# Mutating a minibinder against a TipAS domain

The target is a TipAS antibiotic-recognition domain-containing protein from Eubacteriales.

Target sequence: MGEDYWYTIVQLFLVFPMWIEEVDKKYGSGTSNFIGKALKAYLGDYEPKLDKLYKNLTADLSKNPLSKEAQEIISHIVDETQRQHEVLKVEVGENYWSYQADQYLSEPILIKTLDNKYGSGASKFIGEALKFYAKNNKNQL

Starting binder sequence: MFDFLFYSYEENLVISYKLFLVLVEEYDLSEEEIVEFFAEKAEKKGGSKEAVKLFFDYILEEGKKYYDKLKKKKQ

Predicted complex (target, then binder):
Amino acid sequence: MGEDYWYTIVQLFLVFPMWIEEVDKKYGSGTSNFIGKALKAYLGDYEPKLDKLYKNLTADLSKNPLSKEAQEIISHIVDETQRQHEVLKVEVGENYWSYQADQYLSEPILIKTLDNKYGSGASKFIGEALKFYAKNNKNQL
Amino acid sequence: MFDFLFYSYEENLVISYKLFLVLVEEYDLSEEEIVEFFAEKAEKKGGSKEAVKLFFDYILEEGKKYYDKLKKKKQ
Repeated sequence: MGEDYWYTIVQLFLVFPMWIEEVDKKYGSGTSNFIGKALKAYLGDYEPKLDKLYKNLTADLSKNPLSKEAQEIISHIVDETQRQHEVLKVEVGENYWSYQADQYLSEPILIKTLDNKYGSGASKFIGEALKFYAKNNKNQL
Repeated sequence: MFDFLFYSYEENLVISYKLFLVLVEEYDLSEEEIVEFFAEKAEKKGGSKEAVKLFFDYILEEGKKYYDKLKKKKQ
């Protein structure tokens, strides 16, 4: 549970410019790289539960993101995300999944990261699947 | 990874700090012992213990700072 989030932080620290900039500003040039190497070594080949679910969702981008099969995987993503929010006491708004879908469809860093990881068009595939989910399912929190 | 990209910088720091507190409770260890535990695990895989400790120093300092700010606003 806690280790899945820890690995997520490590991955973001390796690529997220604001973390890199603020760490180097606080401790000096090269510090984020120094930290990143150690975190990368620790991470190894560990794959968090949410990463597995997104990997499965995007395994074949030629499929229909609105299909029953894709939506079943989406429901598991939603359940795990809600579980993590409960553990960390993060409150979500009524439009959380609609907002997330819009980010997958439009946010450049998310599109770049996911398309590099899961193939060209992966972020759009996720966004369309979540958009359909949000439209057909009320926010259940 | 995905959860971080949806939150602001400050929110991600607060979430990281709260996660650290969950780990402290889960292992029933002091904050220093948790940091040492992860630093030793990184060292076994060829990573720098100093680098891991510096990472946690950042999270604990900056994350706690923003966490305390949010608690004040909710009062």

Every structure and binding outcome here is computed rather than measured.

## The binder's helices and N-terminal loop

Step 1. What does F38L do in the binder's second helix?

Prediction: The mutant is expected to bind more weakly, so the starting sequence remains the working design. Phe38 rests against the target's Trp6 and Tyr42, whereas leucine only grazes Tyr42. This aromatic patch probably needs the reach and flat face of a ring.

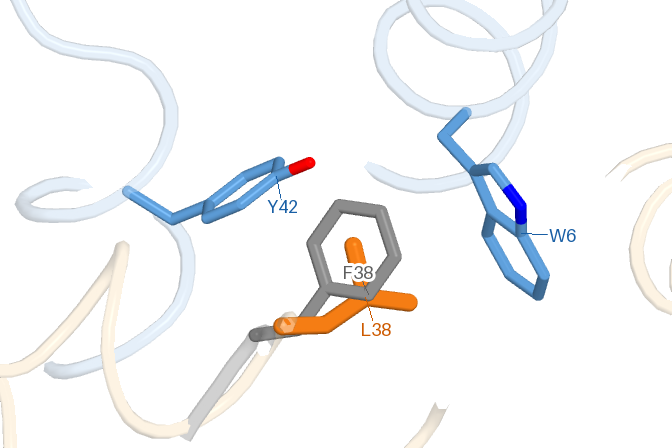
F38L beside target Trp6 and Tyr42, with the old side chain in gray, the new one in orange and target residues in blue. Throughout, dashed lines are the polar contacts of just the one model drawn; the description keeps to bonds found in a majority of the models.

Step 2. How does D3T + F4W + Y7L affect the N-terminal loop?

Prediction: Affinity is expected to stay about the same, and the mutations are dropped. Thr3 settles against target Thr81 and His85, where aspartate made little contact. Trp4 leaves target Leu12 for Gln84, His85 and Leu88. Leu7 loses tyrosine's hydrogen bond to His85 and finds no steady partner, so gains and losses may cancel.

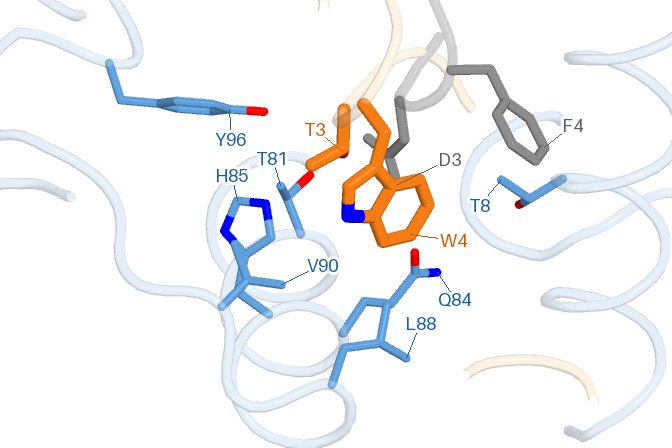
F4W and D3T near target Thr8, Thr81, Gln84, His85 and Leu88.

Step 3. What follows from F2I + F4L + Y58F, spanning the loop and third helix?

Prediction: No clear change in binding is expected, and the working design stands. Ile2 adds target Tyr104 to its Leu114 contact, while Leu4 loosens the hold on Thr8 and Leu12. Phe58 trades target Trp19 for Glu22 and forms a backbone hydrogen bond to Tyr27.

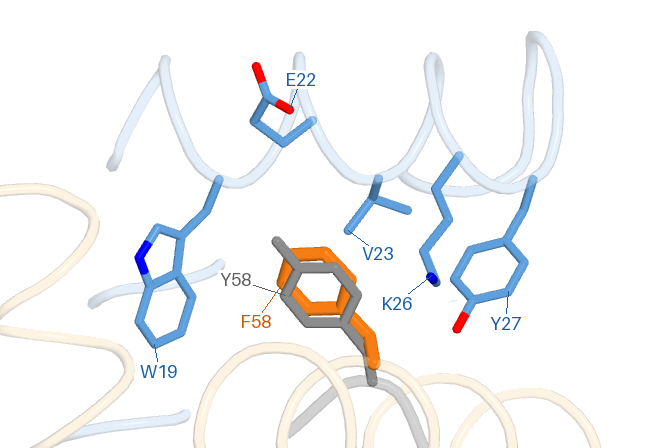
Y58F among target Trp19, Glu22, Val23, Lys26 and Tyr27.

Step 4. How does the third helix take A51S?

Prediction: The result is a predicted loss, and alanine stays. Its methyl group lies against target Phe34, while serine only brushes Phe34, Ile35 and Ala38. A hydroxyl is probably a poor match for these nonpolar surroundings, which offer little to repay the cost of shedding water.

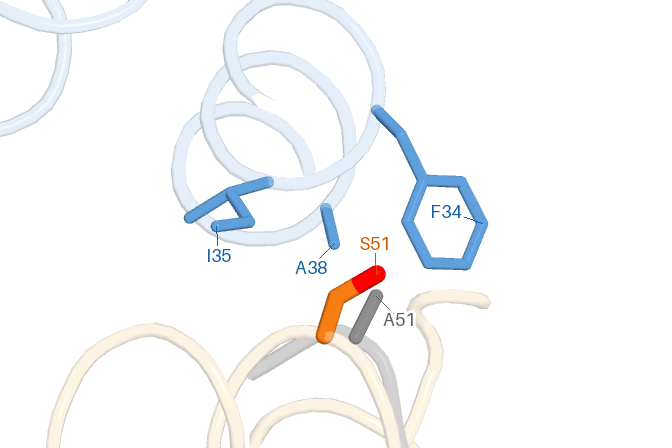
A51S next to target Phe34, Ile35 and Ala38.

Step 5. What is the effect of F2L + K45L + S48H?

Prediction: Expected affinity is roughly unchanged, so none is kept. In the N-terminal loop, residue 2 moves from target Leu114 to Leu50. At the end of the second helix, Leu45 preserves lysine's contacts with target Ala41 and Tyr42 but cannot donate its hydrogen bond to the Tyr42 backbone. His48, like serine, touches target Phe34.

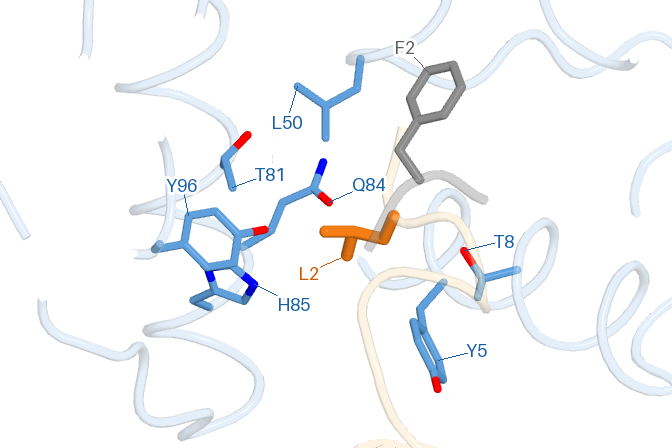
F2L near target Leu50, Thr81, His85 and Tyr96.

Step 6. How does the binder respond to D3V + Y9S + A51E?

Prediction: It is expected to be a much weaker binder, with no reliable bound structure, and is set aside. Asp3 had little contact to lose. Ser9, in the first helix, removes a ring that lay on target Met18, Trp19 and Glu22, and Glu51 puts a charge where alanine met target Phe34. Either could be costly, but their effects cannot be separated.

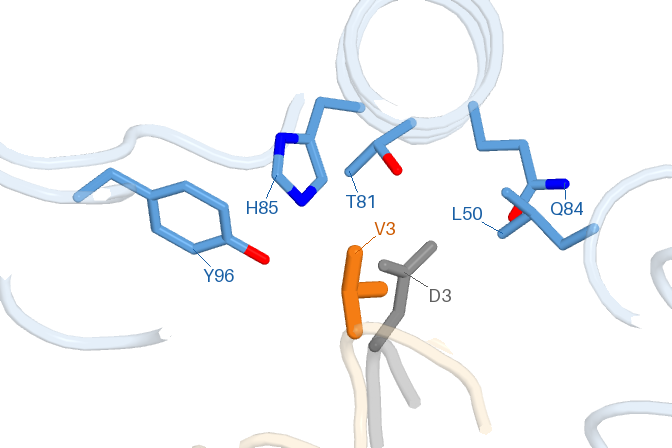
D3V with target Leu50, Thr81, Gln84, His85 and Tyr96.

Step 7. What comes of F4H + I15V + Y58K?

Prediction: The combination is expected to reduce affinity and is discarded. His4 still meets target Thr8 and Leu12, but the shorter Val15 in the first helix loses target Val90. Lys58 keeps only Tyr27 from tyrosine's contacts with target Trp19, Val23, Lys26 and Tyr27. Replacing that ring with a positive charge near Lys26 may contribute, though no mutation is isolated.

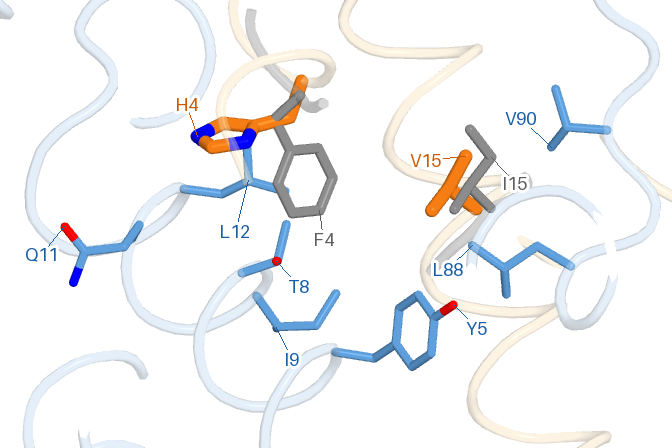
F4H and I15V near target Thr8, Leu12, Leu88 and Val90.

## The N-terminal loop and first helix

Step 8. What does D3N do by itself?

Prediction: The mutant is predicted to bind more tightly and becomes the working design. Aspartate only skimmed target Leu50, Thr81 and Tyr96. Asparagine hydrogen-bonds to target Gln100 and Gln103 and touches Leu110, while the backbone of binder Leu5 also bonds to Gln103. The neutral amide can both donate and accept hydrogen bonds, which plausibly helps the loop settle among these glutamines.

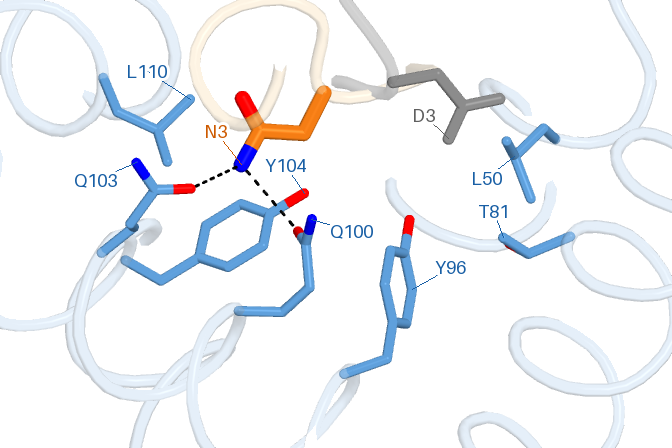
D3N with target Gln100, Gln103, Tyr104 and Leu110.

Step 9. What happens with L5M, further along the loop?

Prediction: Binding is expected to hold steady, and leucine remains. Methionine gives up target Leu110 but keeps Phe16, Glu107, Ile109 and the backbone hydrogen bond to Gln103. Either flexible, nonpolar side chain seems adequate here.

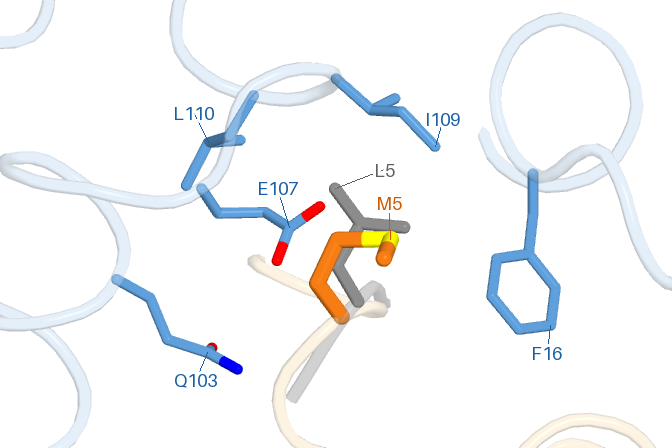
L5M beside target Phe16, Gln103, Glu107, Ile109 and Leu110.

Step 10. How does S16A affect the first helix?

Prediction: There is no appreciable predicted gain or loss, so serine stays. Both small side chains sit against target Trp19, suggesting that the hydroxyl contributes little.

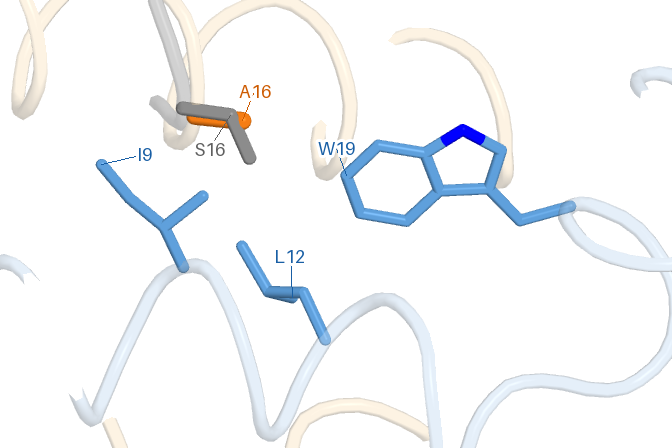
S16A near target Ile9, Leu12 and Trp19.

## The helical face and the loops beside it

Step 11. What does L19M + L54I + Y58F do across the first and third helices?

Prediction: These mutations are expected to enhance affinity, and all enter the working design. Met19 retains leucine's contacts with target Tyr5, Thr8, Ile9 and Leu88. Ile54 keeps target Tyr27 and exchanges Thr31 and Ile35 for Phe34. Phe58 again swaps Trp19 for Glu22 and makes a backbone hydrogen bond to Tyr27. A better nonpolar fit is plausible, but no single mutation can take the credit, and Y58F was also part of the neutral step 3.

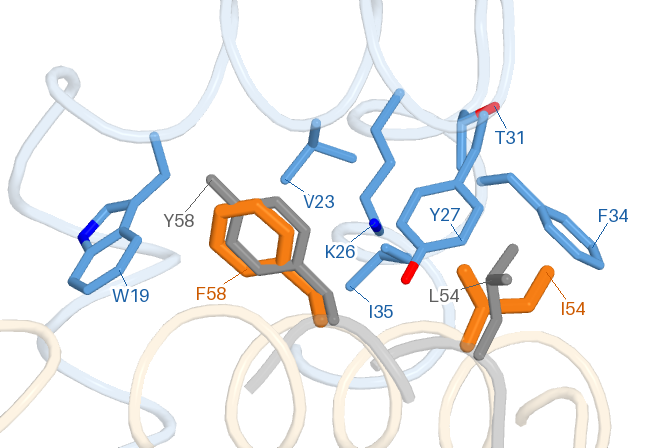
Y58F and L54I against target Val23, Lys26, Tyr27, Thr31, Phe34 and Ile35.

Step 12. What is the effect of F4L alone?

Prediction: A large loss is predicted, and Phe4 is retained. Leucine still reaches target Thr8 and Leu12 but no longer Phe16, and binder Met1 loses target Tyr104, Thr113 and Leu114. The ring may now help position the whole loop. F4L was tolerated alongside other mutations in step 3, so its cost appears to depend on context.

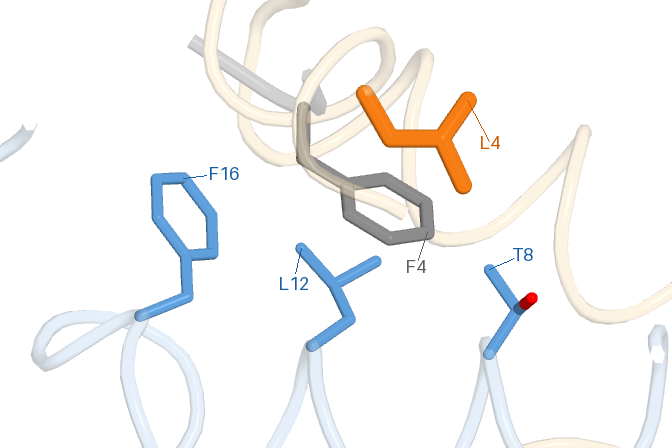
F4L beside target Thr8, Leu12 and Phe16.

Step 13. How does N12Q + A42G + G47A fare?

Prediction: This variant is expected to be a stronger binder and takes over as the working design. In the first helix, Asn12 touched target Met18; the longer glutamine reaches Leu12, Phe16 and Trp19 and hydrogen-bonds to Trp19. Gly42 in the second helix largely releases target Tyr42, while Ala47 in the following loop adds a methyl against Ala38 and Tyr42. Extra reach at positions 12 and 47 may explain the gain, but neither is tested alone.

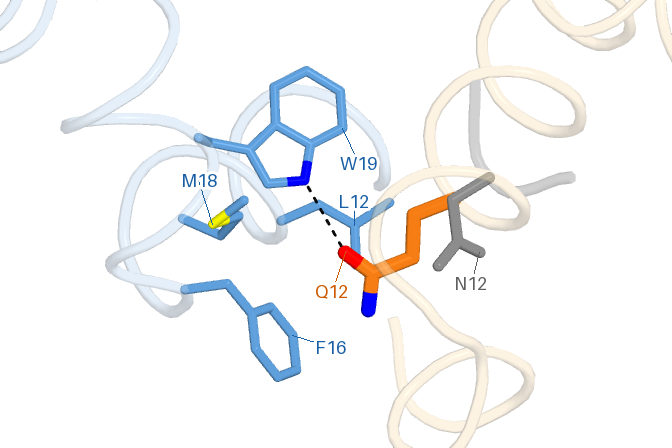
N12Q among target Leu12, Phe16, Met18 and Trp19.

Step 14. What does F2I do on its own?

Prediction: It is predicted to bind more weakly, so Phe2 stays. The ring now spans target Leu50, Asp51, Tyr54, Leu114 and Tyr118. Isoleucine keeps Tyr54 and Leu114 and adds Tyr104, but loses the others, and binder Asn3 loses its hydrogen bond to target Gln84. Smaller residues were tolerated in steps 3 and 5, perhaps because Phe2 was not yet seated in this pocket.

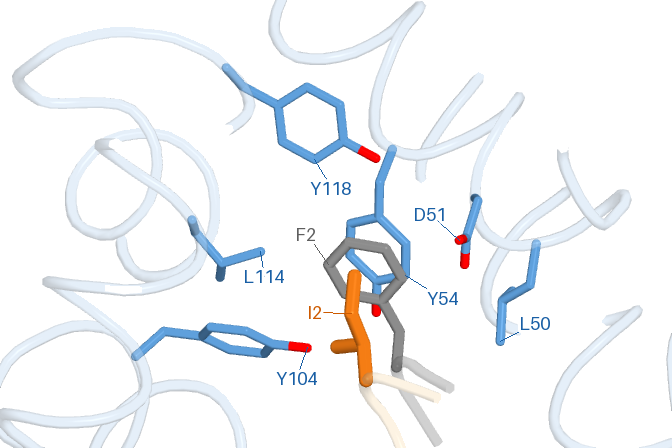
F2I near target Leu50, Asp51, Tyr54, Tyr104, Leu114 and Tyr118.

Step 15. How does V52L sit in the third helix?

Prediction: The mutation is expected to reduce affinity and is not adopted. Valine fits against target Trp6 and Tyr42, whereas leucine contacts Ala38 instead. Binder Phe38 and Ala47 also lose interactions with Tyr42. The longer side chain probably disturbs a close fit.

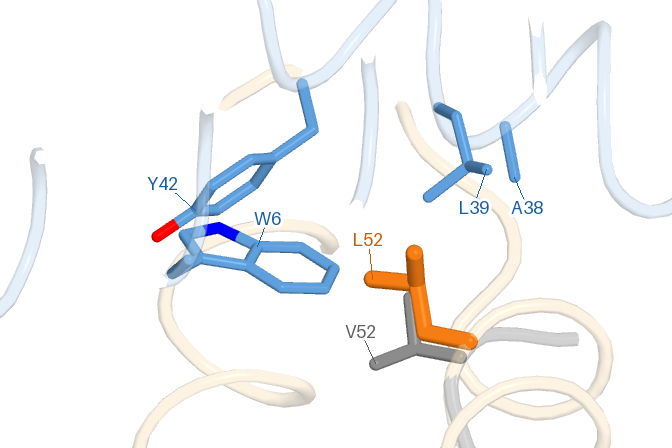
V52L with target Trp6, Ala38, Leu39 and Tyr42.

Step 16. What results from G46L + V52N + I59W?

Prediction: Binding is predicted to be far weaker, with no dependable model of the complex, and the working design stands. Leu46 replaces a loop glycine that scarcely met target Ala41. Asn52 brings a polar group to valine's site by target Trp6 and Tyr42, and Trp59 adds bulk where isoleucine touched target Ile9. Loop strain, polarity or crowding could each be responsible.

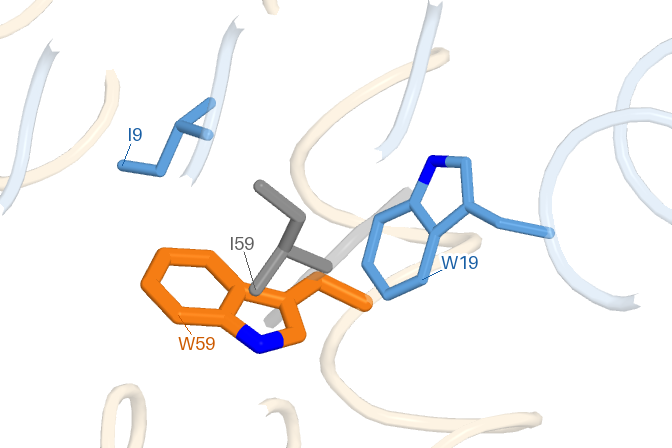
I59W near target Ile9 and Trp19.

## The N-terminal loop and the Tyr42 patch

Step 17. What does F6H change in the loop?

Prediction: Little difference in affinity is expected, and phenylalanine remains. Both rings lie against target Tyr96, Tyr99 and Gln100, so this site seems to accept a more polar aromatic group.

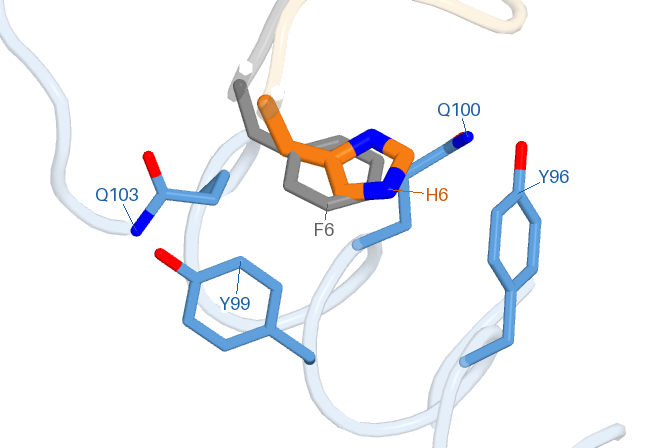
F6H beside target Tyr96, Tyr99, Gln100 and Gln103.

Step 18. What is the outcome of M1K + K41R + V52Q?

Prediction: There is a large predicted loss, and the mutations are dropped. Lys1 leaves methionine's contacts with target Gln11 and Val15 and approaches the like-charged Lys117, while binder Phe2 slips from its pocket. Arg41 loses lysine's salt bridge to target Glu3. Gln52 hydrogen-bonds to target Tyr42 but gives up Trp6. Any of these could contribute.

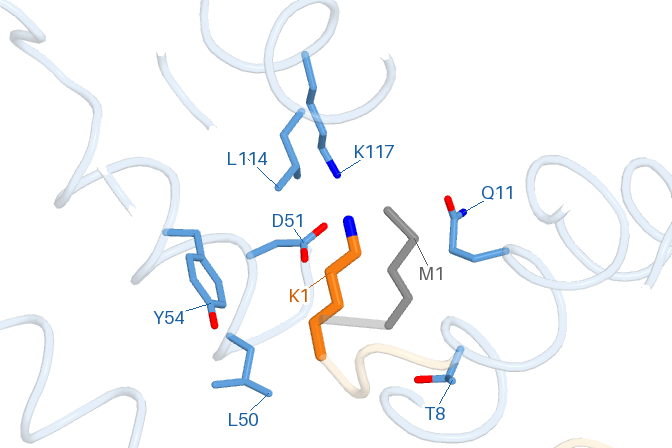
M1K near target Gln11, Leu50 and Lys117.

## The complete interface

The best design comes from step 13 and carries D3N + N12Q + L19M + A42G + G47A + L54I + Y58F. It is predicted to bind much more tightly than the starting binder, through a confidently modelled interface.

Final binder sequence: MFNFLFYSYEEQLVISYKMFLVLVEEYDLSEEEIVEFFAEKGEKKGASKEAVKIFFDFILEEGKKYYDKLKKKKQ

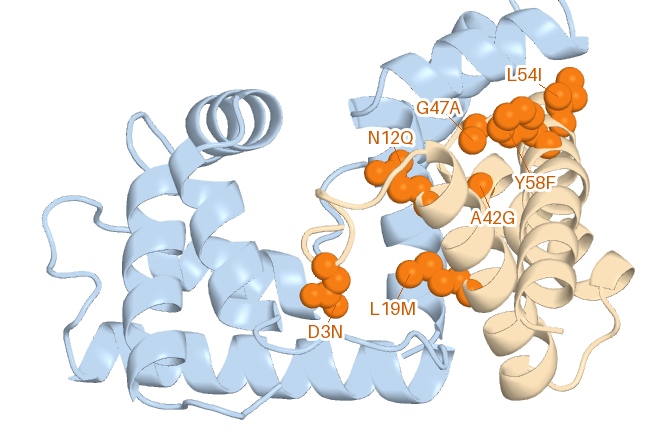
The final complex, with the target in pale blue, the binder in pale orange and side chains that differ from the start as orange spheres.

## What this target wants from a binder

The predictions favor aromatic rings at binder positions 2, 4 and 38. In the final model, Phe2 sits by target Tyr54, Leu114 and Tyr118, Phe4 by Thr8 and Leu88, and Phe38 by Trp6. A neutral amide is favored over aspartate at position 3, although its partners shift, ending as target Thr81 and Gln84. Positions 5, 6 and 16 tolerate conservative changes.

Along the third helix, the models favor compact nonpolar residues, with Ala51 against target Phe34 and Val52 against Trp6 and Tyr42. Binder Phe55, never mutated, lies in a broad hydrophobic patch that includes target Ile9, Phe13 and Trp19. Gln12, Met19, Gly42, Ala47, Ile54 and Phe58 are supported only as members of combinations. Modelled salt bridges join binder Lys41 to target Glu3, and binder Glu61 and Glu62 to target Lys26.

The predictions argue against swapping the rings at 2, 4 and 38 for aliphatic side chains once they are seated, adding polarity at 51, or lengthening 52. With less certainty, they also disfavor polar residues at 52 and positive charges near target Lys26 or Lys117.